Substitutions in a minibinder against an outer membrane efflux protein

The target is an outer membrane efflux protein from Janthinobacterium sp. AD80.

Target sequence: MARAEQGTRADLASTLPRIANAQRTLALLEEQERKMAFVVRGGAIQYEAGRRNLQQIIQTRDTYFTIQQRRIDQQHRLTLAQMRHYALAGQLLAAFGLAQEEK

Starting minibinder: MKEILKEVKESADALPGNDPVKKLAKELIKIVKKSPSSVSSKELRRLLRKVRRRKRGKPKSQRAKFIISVLISILSHILAKRR

Here is the predicted structure of the unmutated complex.
Amino acid sequence: MARAEQGTRADLASTLPRIANAQRTLALLEEQERKMAFVVRGGAIQYEAGRRNLQQIIQTRDTYFTIQQRRIDQQHRLTLAQMRHYALAGQLLAAFGLAQEEK
Amino acid sequence: MKEILKEVKESADALPGNDPVKKLAKELIKIVKKSPSSVSSKELRRLLRKVRRRKRGKPKSQRAKFIISVLISILSHILAKRR
Repeated sequence: MARAEQGTRADLASTLPRIANAQRTLALLEEQERKMAFVVRGGAIQYEAGRRNLQQIIQTRDTYFTIQQRRIDQQHRLTLAQMRHYALAGQLLAAFGLAQEEK
Repeated sequence: MKEILKEVKESADALPGNDPVKKLAKELIKIVKKSPSSVSSKELRRLLRKVRRRKRGKPKSQRAKFIISVLISILSHILAKRR
């Protein structure tokens, strides 16, 4: 009984740094995605001008799509980490707008 | 302010119209709108079984995987509170 309560409080406390780290990682991926979008646009211009070949453009677009997938995955990871925090805090239903259930 | 339900809806909207995970997400949204207390535990367990079936099918879509995880978490939480 007391051991389970101690474990729950420790688990709850641990979710906050995990959320903060996930937020930091998401921000870094969003920045990478923004930078790569610029590279894709610049590469297309250089290709139209004859300064880059098609293989270079394809590689750049592949890298961009990979970063986008990583960013989406990280967004999902952040949401699931927040849900774990809300569940441990007894607030998961409120986070879904279901506060009436938790009265 | 980012709502988890908004993210679920956006992810479901991005799925193909015939994806069974999309239907499951819409069922959750209906439950949220009606209040879970108005839906029997029997119906909630039925929905949870459907969601677990889709998880066993190992969907390849990142968005479907996310929705399944959210659905299992919230449905299990509601049922656990009802005991």

Nothing here is measured in a laboratory: all structures are predicted, and each effect is judged from the computed interface.

The first variant, E7Q, is predicted to perform worse against the target than the starting design, which remains the incumbent. On binder helix 1, glutamine keeps the glutamate's packing and hydrogen bond with target T79, while binder I74 loses target L92 and L93. The negative charge may matter, but the local contacts do not explain the decline.

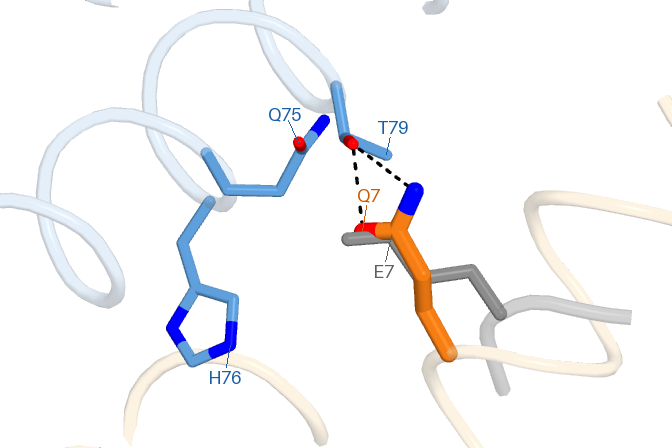
E7Q beside target Q75, H76 and T79, with the old side chain gray, the new one orange and target residues blue. Each close-up shows one of several predicted models, with close polar atoms joined by dashes; only those that persist from model to model count as bonds in the text.

In the presence of E7K/S11L/P36R, predicted binding is greatly diminished. In the incumbent, E7 bonds to target T79, its helix 1 neighbour S11 grazes target H76, and loop residue P36 has no stable partner. The variant cannot be placed reliably, so the charge reversal, the bulkier leucine and the lost proline all remain possible causes.

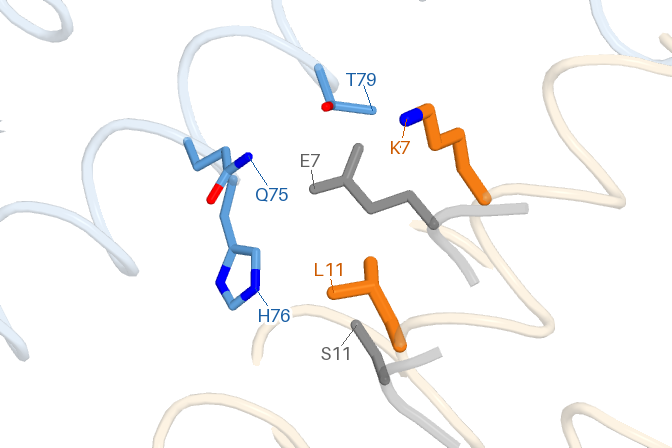
E7K and S11L overlaid on the earlier pose, near target Q75, H76 and T79.

Modelling suggests that Q62E hurts binding. Binder Q62, on helix 4, rests against target I72; glutamate gives up that contact and lies near target D73, where repulsion between carboxylates is a plausible penalty. A salt bridge appears between binder K81 and target E102 but apparently does not compensate.

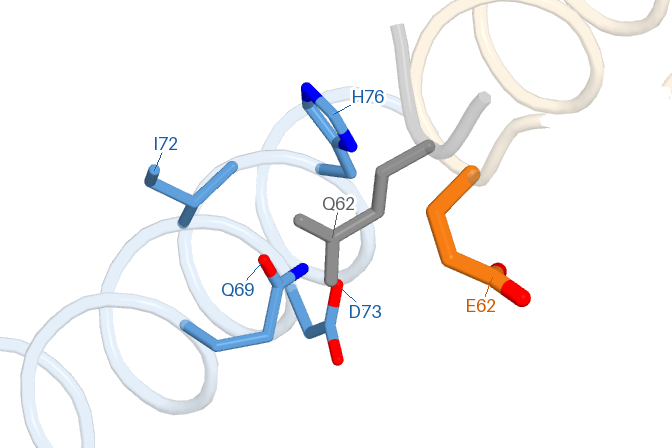
Q62E with target Q69, I72, D73 and H76.

The Q62M/S73I form is predicted to grip the target more tightly and becomes the incumbent. Where glutamine met only target I72, the flexible, uncharged methionine also reaches Q69, D73 and H76. Further along helix 4, isoleucine packs against target M83, which serine only brushed. Both substitutions plausibly bury more nonpolar surface, and neither can be credited alone. Binder I74 trades target L92 and L93 for M83, so losing those contacts need not be harmful.

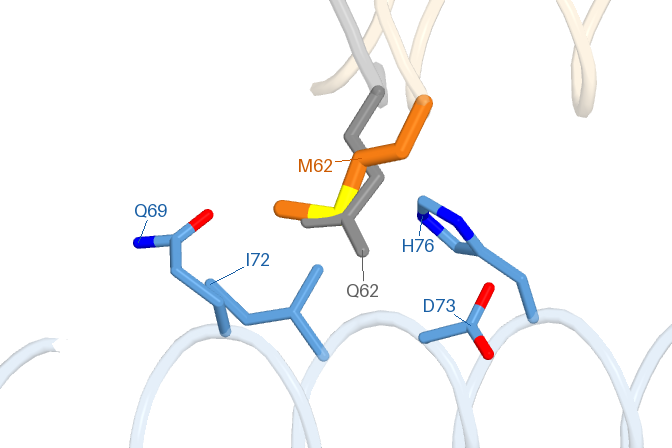
Q62M with target Q69, I72, D73 and H76.

I4V/K33R/K34E strengthens predicted binding, and all three substitutions are carried forward. On helix 1, the smaller valine retains isoleucine's contacts with target T79, M83 and F96, and binder M1 now reaches target M83. On helix 2, position 33 loses a marginal contact with target L98, and position 34 has no steady partner before or after. The contacts do not reveal which substitution helps.

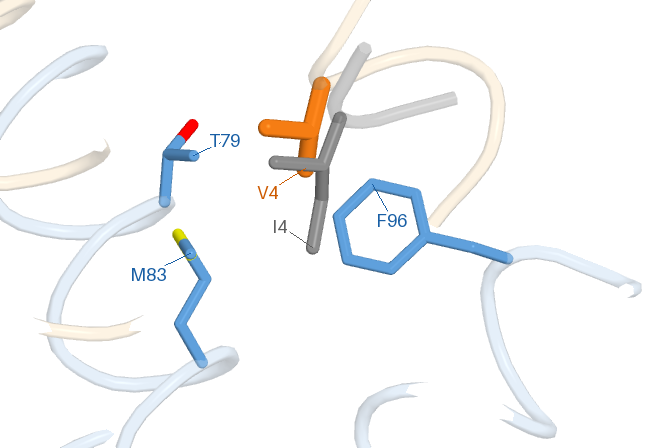
I4V with target T79, M83 and F96.

For K81F, the computed verdict is neutral, and the incumbent stands. Near the end of helix 4, phenylalanine keeps lysine's contact with target E102 and adds target L93. The extra hydrophobic packing may merely offset the removal of a positive charge beside a glutamate.

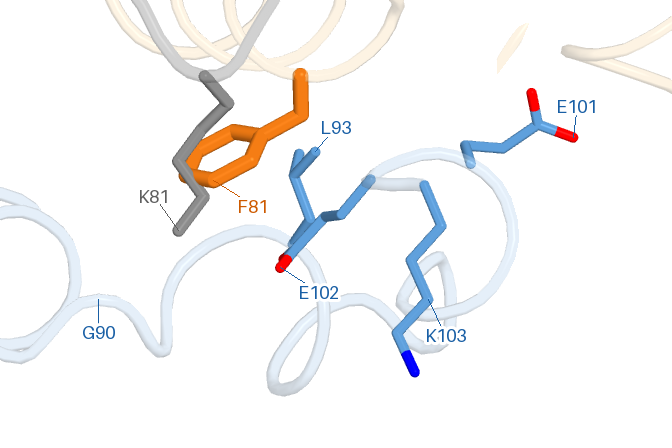
K81F with target G90, L93, E101, E102 and K103.

Against the target, P36F/M62F/I73M is predicted to perform far worse than the incumbent. The original residues all make contact: loop residue P36 with target L98, binder M62 with target Q69, I72 and D73, and binder I73 with target M83. A rigid ring may fit poorly where methionine can bend, but with three substitutions and no dependable model of the complex, this is conjecture.

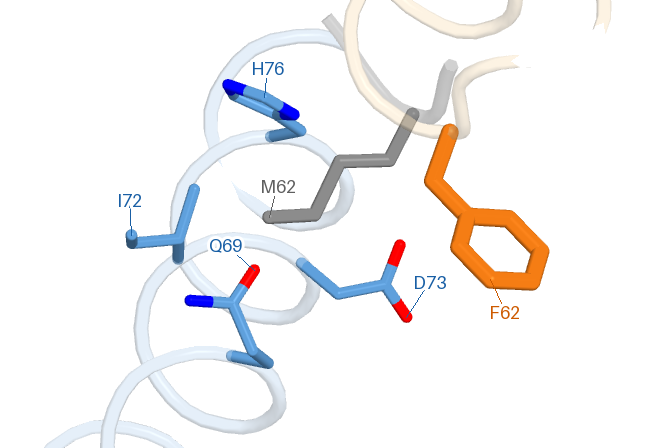
M62F overlaid on the earlier pose, near target Q69, I72, D73 and H76.

With L5F/S35L present, modelled binding appears essentially unaffected, and neither substitution is kept. Phenylalanine on helix 1 meets target F96 as leucine did, while the new loop leucine leans on target E101, which serine scarcely reached. Placing a hydrocarbon beside a charged residue probably offers little. Elsewhere, binder M1 gains target Q82, while binder E7 and H77 lose packing against target T79 and L93, respectively.

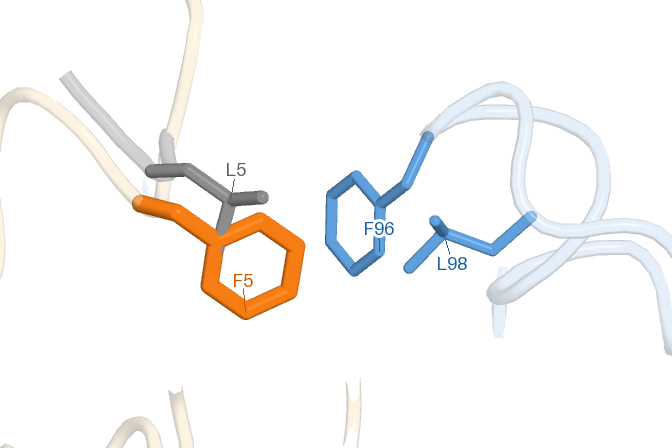
L5F with target F96 and L98.

In the prediction, I73P/I74M seems to hurt binding severely. Both helix 4 isoleucines lie against target M83, and the second also against target F96; their replacements yield no trustworthy pose. Proline lacks the amide hydrogen needed for helical hydrogen bonding and is the likelier cause, although its effect is not isolated.

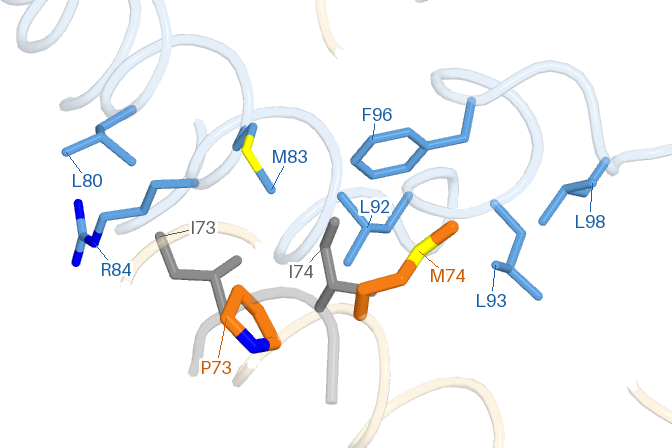
I73P and I74M among target residues including M83, L92, L93 and F96.

The V4F/F66M/I74L form is expected to hold the target far less tightly. Phenylalanine at binder position 4 adds target Q82, Y86 and A95 to valine's contacts, but binder M1 loses target M83 and F96, perhaps through crowding. On helix 4, F66M keeps target H76 while releasing T79 and L80, and I74L exchanges target M83 for L92. Wider contact by one side chain can thus accompany a much poorer interface overall.

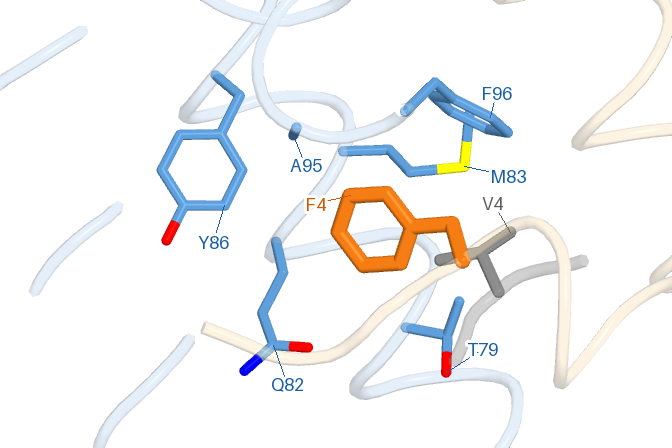
V4F with target T79, Q82, M83, Y86, A95 and F96.

L5I/E7K/R82K weakens predicted binding. Binder position 5 still touches target F96, and position 82, on helix 4, has no stable contact in either form. Lysine at position 7 keeps a hydrogen bond to target T79 but no longer packs against it. Together with E7Q, this suggests a preference for glutamate, though the other substitutions may contribute.

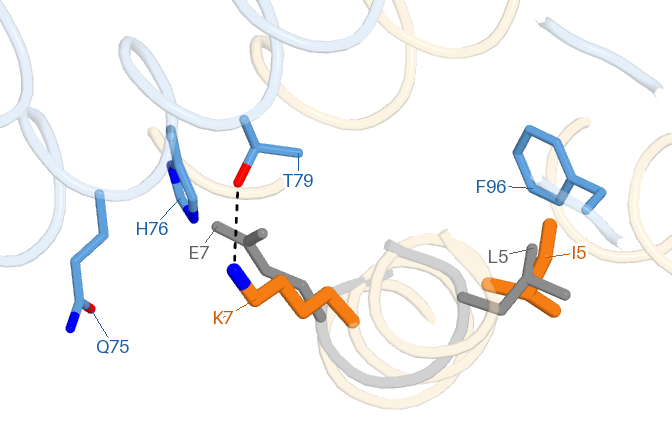
L5I and E7K with target Q75, H76, T79 and F96.

The computed verdict on S69V/H77Y is a large loss. In the incumbent's helix 4, S69 adjoins target L80, and H77 nestles among target A87, G90, L92 and L93. Tyrosine may be too large for that site, or branched valine awkward in place of serine; the variant's position is too uncertain to tell.

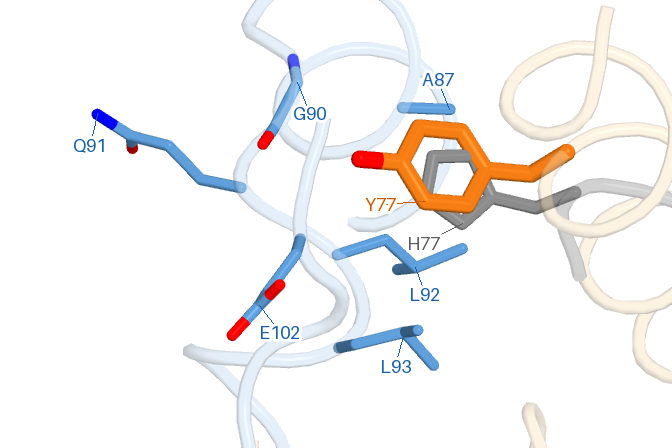
H77Y with target A87, G90, Q91, L92, L93 and E102.

The M62L/F66L variant is predicted to fare worse than the incumbent. Leucine at binder position 62 preserves the contacts with target Q69, I72 and D73, whereas leucine at 66 retains target H76 and loses T79 and L80. Binder E7 also detaches from target T79. Since F66M shed the same partners, the aromatic ring probably spans this stretch of helix better than an aliphatic chain, although neither replacement is tested alone.

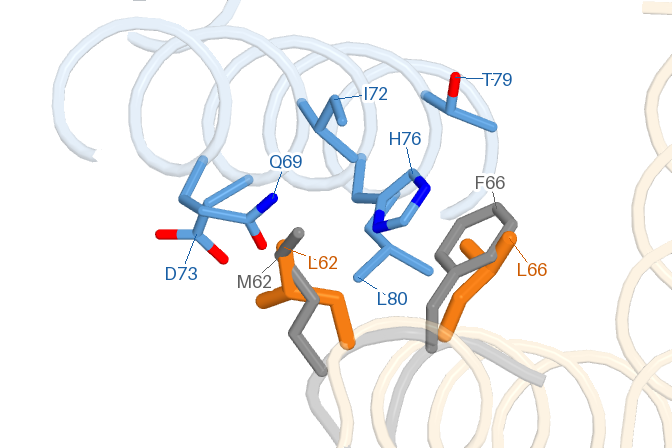
M62L and F66L with target Q69, I72, D73, H76, T79 and L80.

In the presence of S69K, computed binding is diminished. Lysine touches target L80 as serine did, while binder M62 loses target Q69. A positive charge in the vicinity of target R84 could be unfavourable, though the contacts show no direct repulsion.

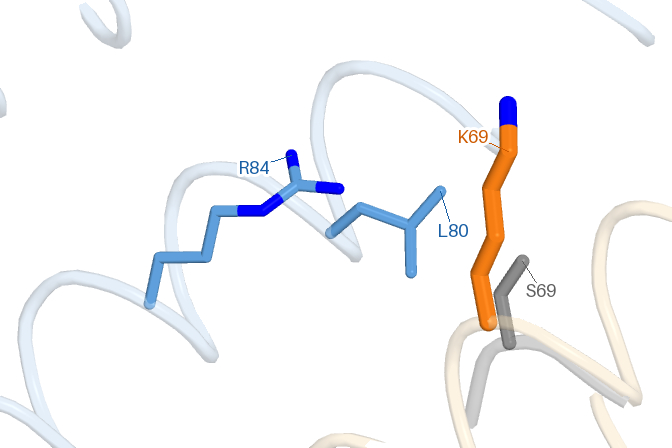
S69K with target L80 and R84.

Modelling suggests that R63H helps binding, and this variant becomes the incumbent. Arginine and histidine alike only skim target I72 and H76 from helix 4. Elsewhere, binder S11 gains a hydrogen bond to target H76, and binder H77 loses target L93. The benefit may be indirect, with removal of a long, charged side chain letting helix 1 settle against the target.

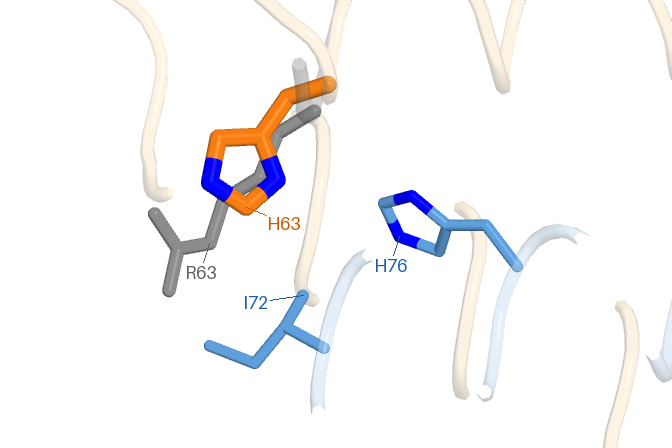
R63H with target I72 and H76.

The M1Q/S69M form is predicted to grip about as tightly as the incumbent and is not adopted. Glutamine abandons the terminal methionine's contacts with target M83, Y86, A95 and F96, while methionine at binder position 69 keeps serine's contact with target L80. New packing of binder L5 and V32 against target L98 may compensate. The result hints that lysine's charge, more than its length, was the difficulty at 69, although opposing effects could be cancelling here.

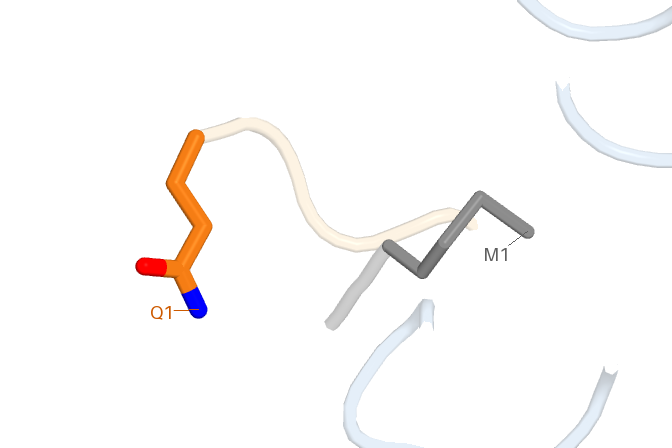
M1Q, with the old binder overlaid on the new pose and no target residue near enough to draw.

The best design overall carries I4V/K33R/K34E/Q62M/R63H/S73I. It is predicted to bind far better than the starting design, with a confidently modelled interface.

Final sequence: MKEVLKEVKESADALPGNDPVKKLAKELIKIVRESPSSVSSKELRRLLRKVRRRKRGKPKSMHAKFIISVLIIILSHILAKRR

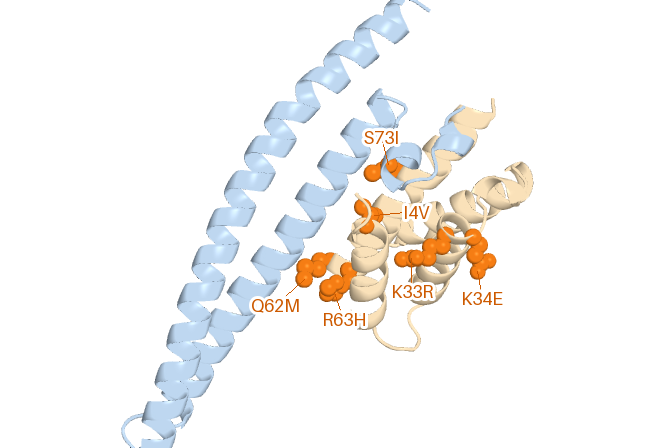
The final complex, with the target pale blue, the binder pale orange and side chains that differ from the start as orange spheres.

The predictions favour a largely hydrophobic face on binder helix 4: flexible methionine at 62 against target Q69, I72 and D73, phenylalanine at 66 across target H76, T79 and L80, and branched aliphatic residues at 70, 73 and 74 around target M83. Binder M1, V4 and L5 add nonpolar cover for target F96, although position 1 seems negotiable. Polar contacts complete the modelled interface, with binder E7 bonding to target T79, binder S11 to target H76, binder S37 to target E101, and binder H77 and K81 to target E102. Histidine is preferred to arginine at binder position 63.

On the evidence of single substitutions, the predictions disfavour glutamine at binder position 7, a negative charge at 62 and lysine at 69. Less certainly, because the changes come in combination, they argue against lysine at 7, proline within helix 4, removal of the ring at 66, and larger aromatic side chains at 4, 62 or 77.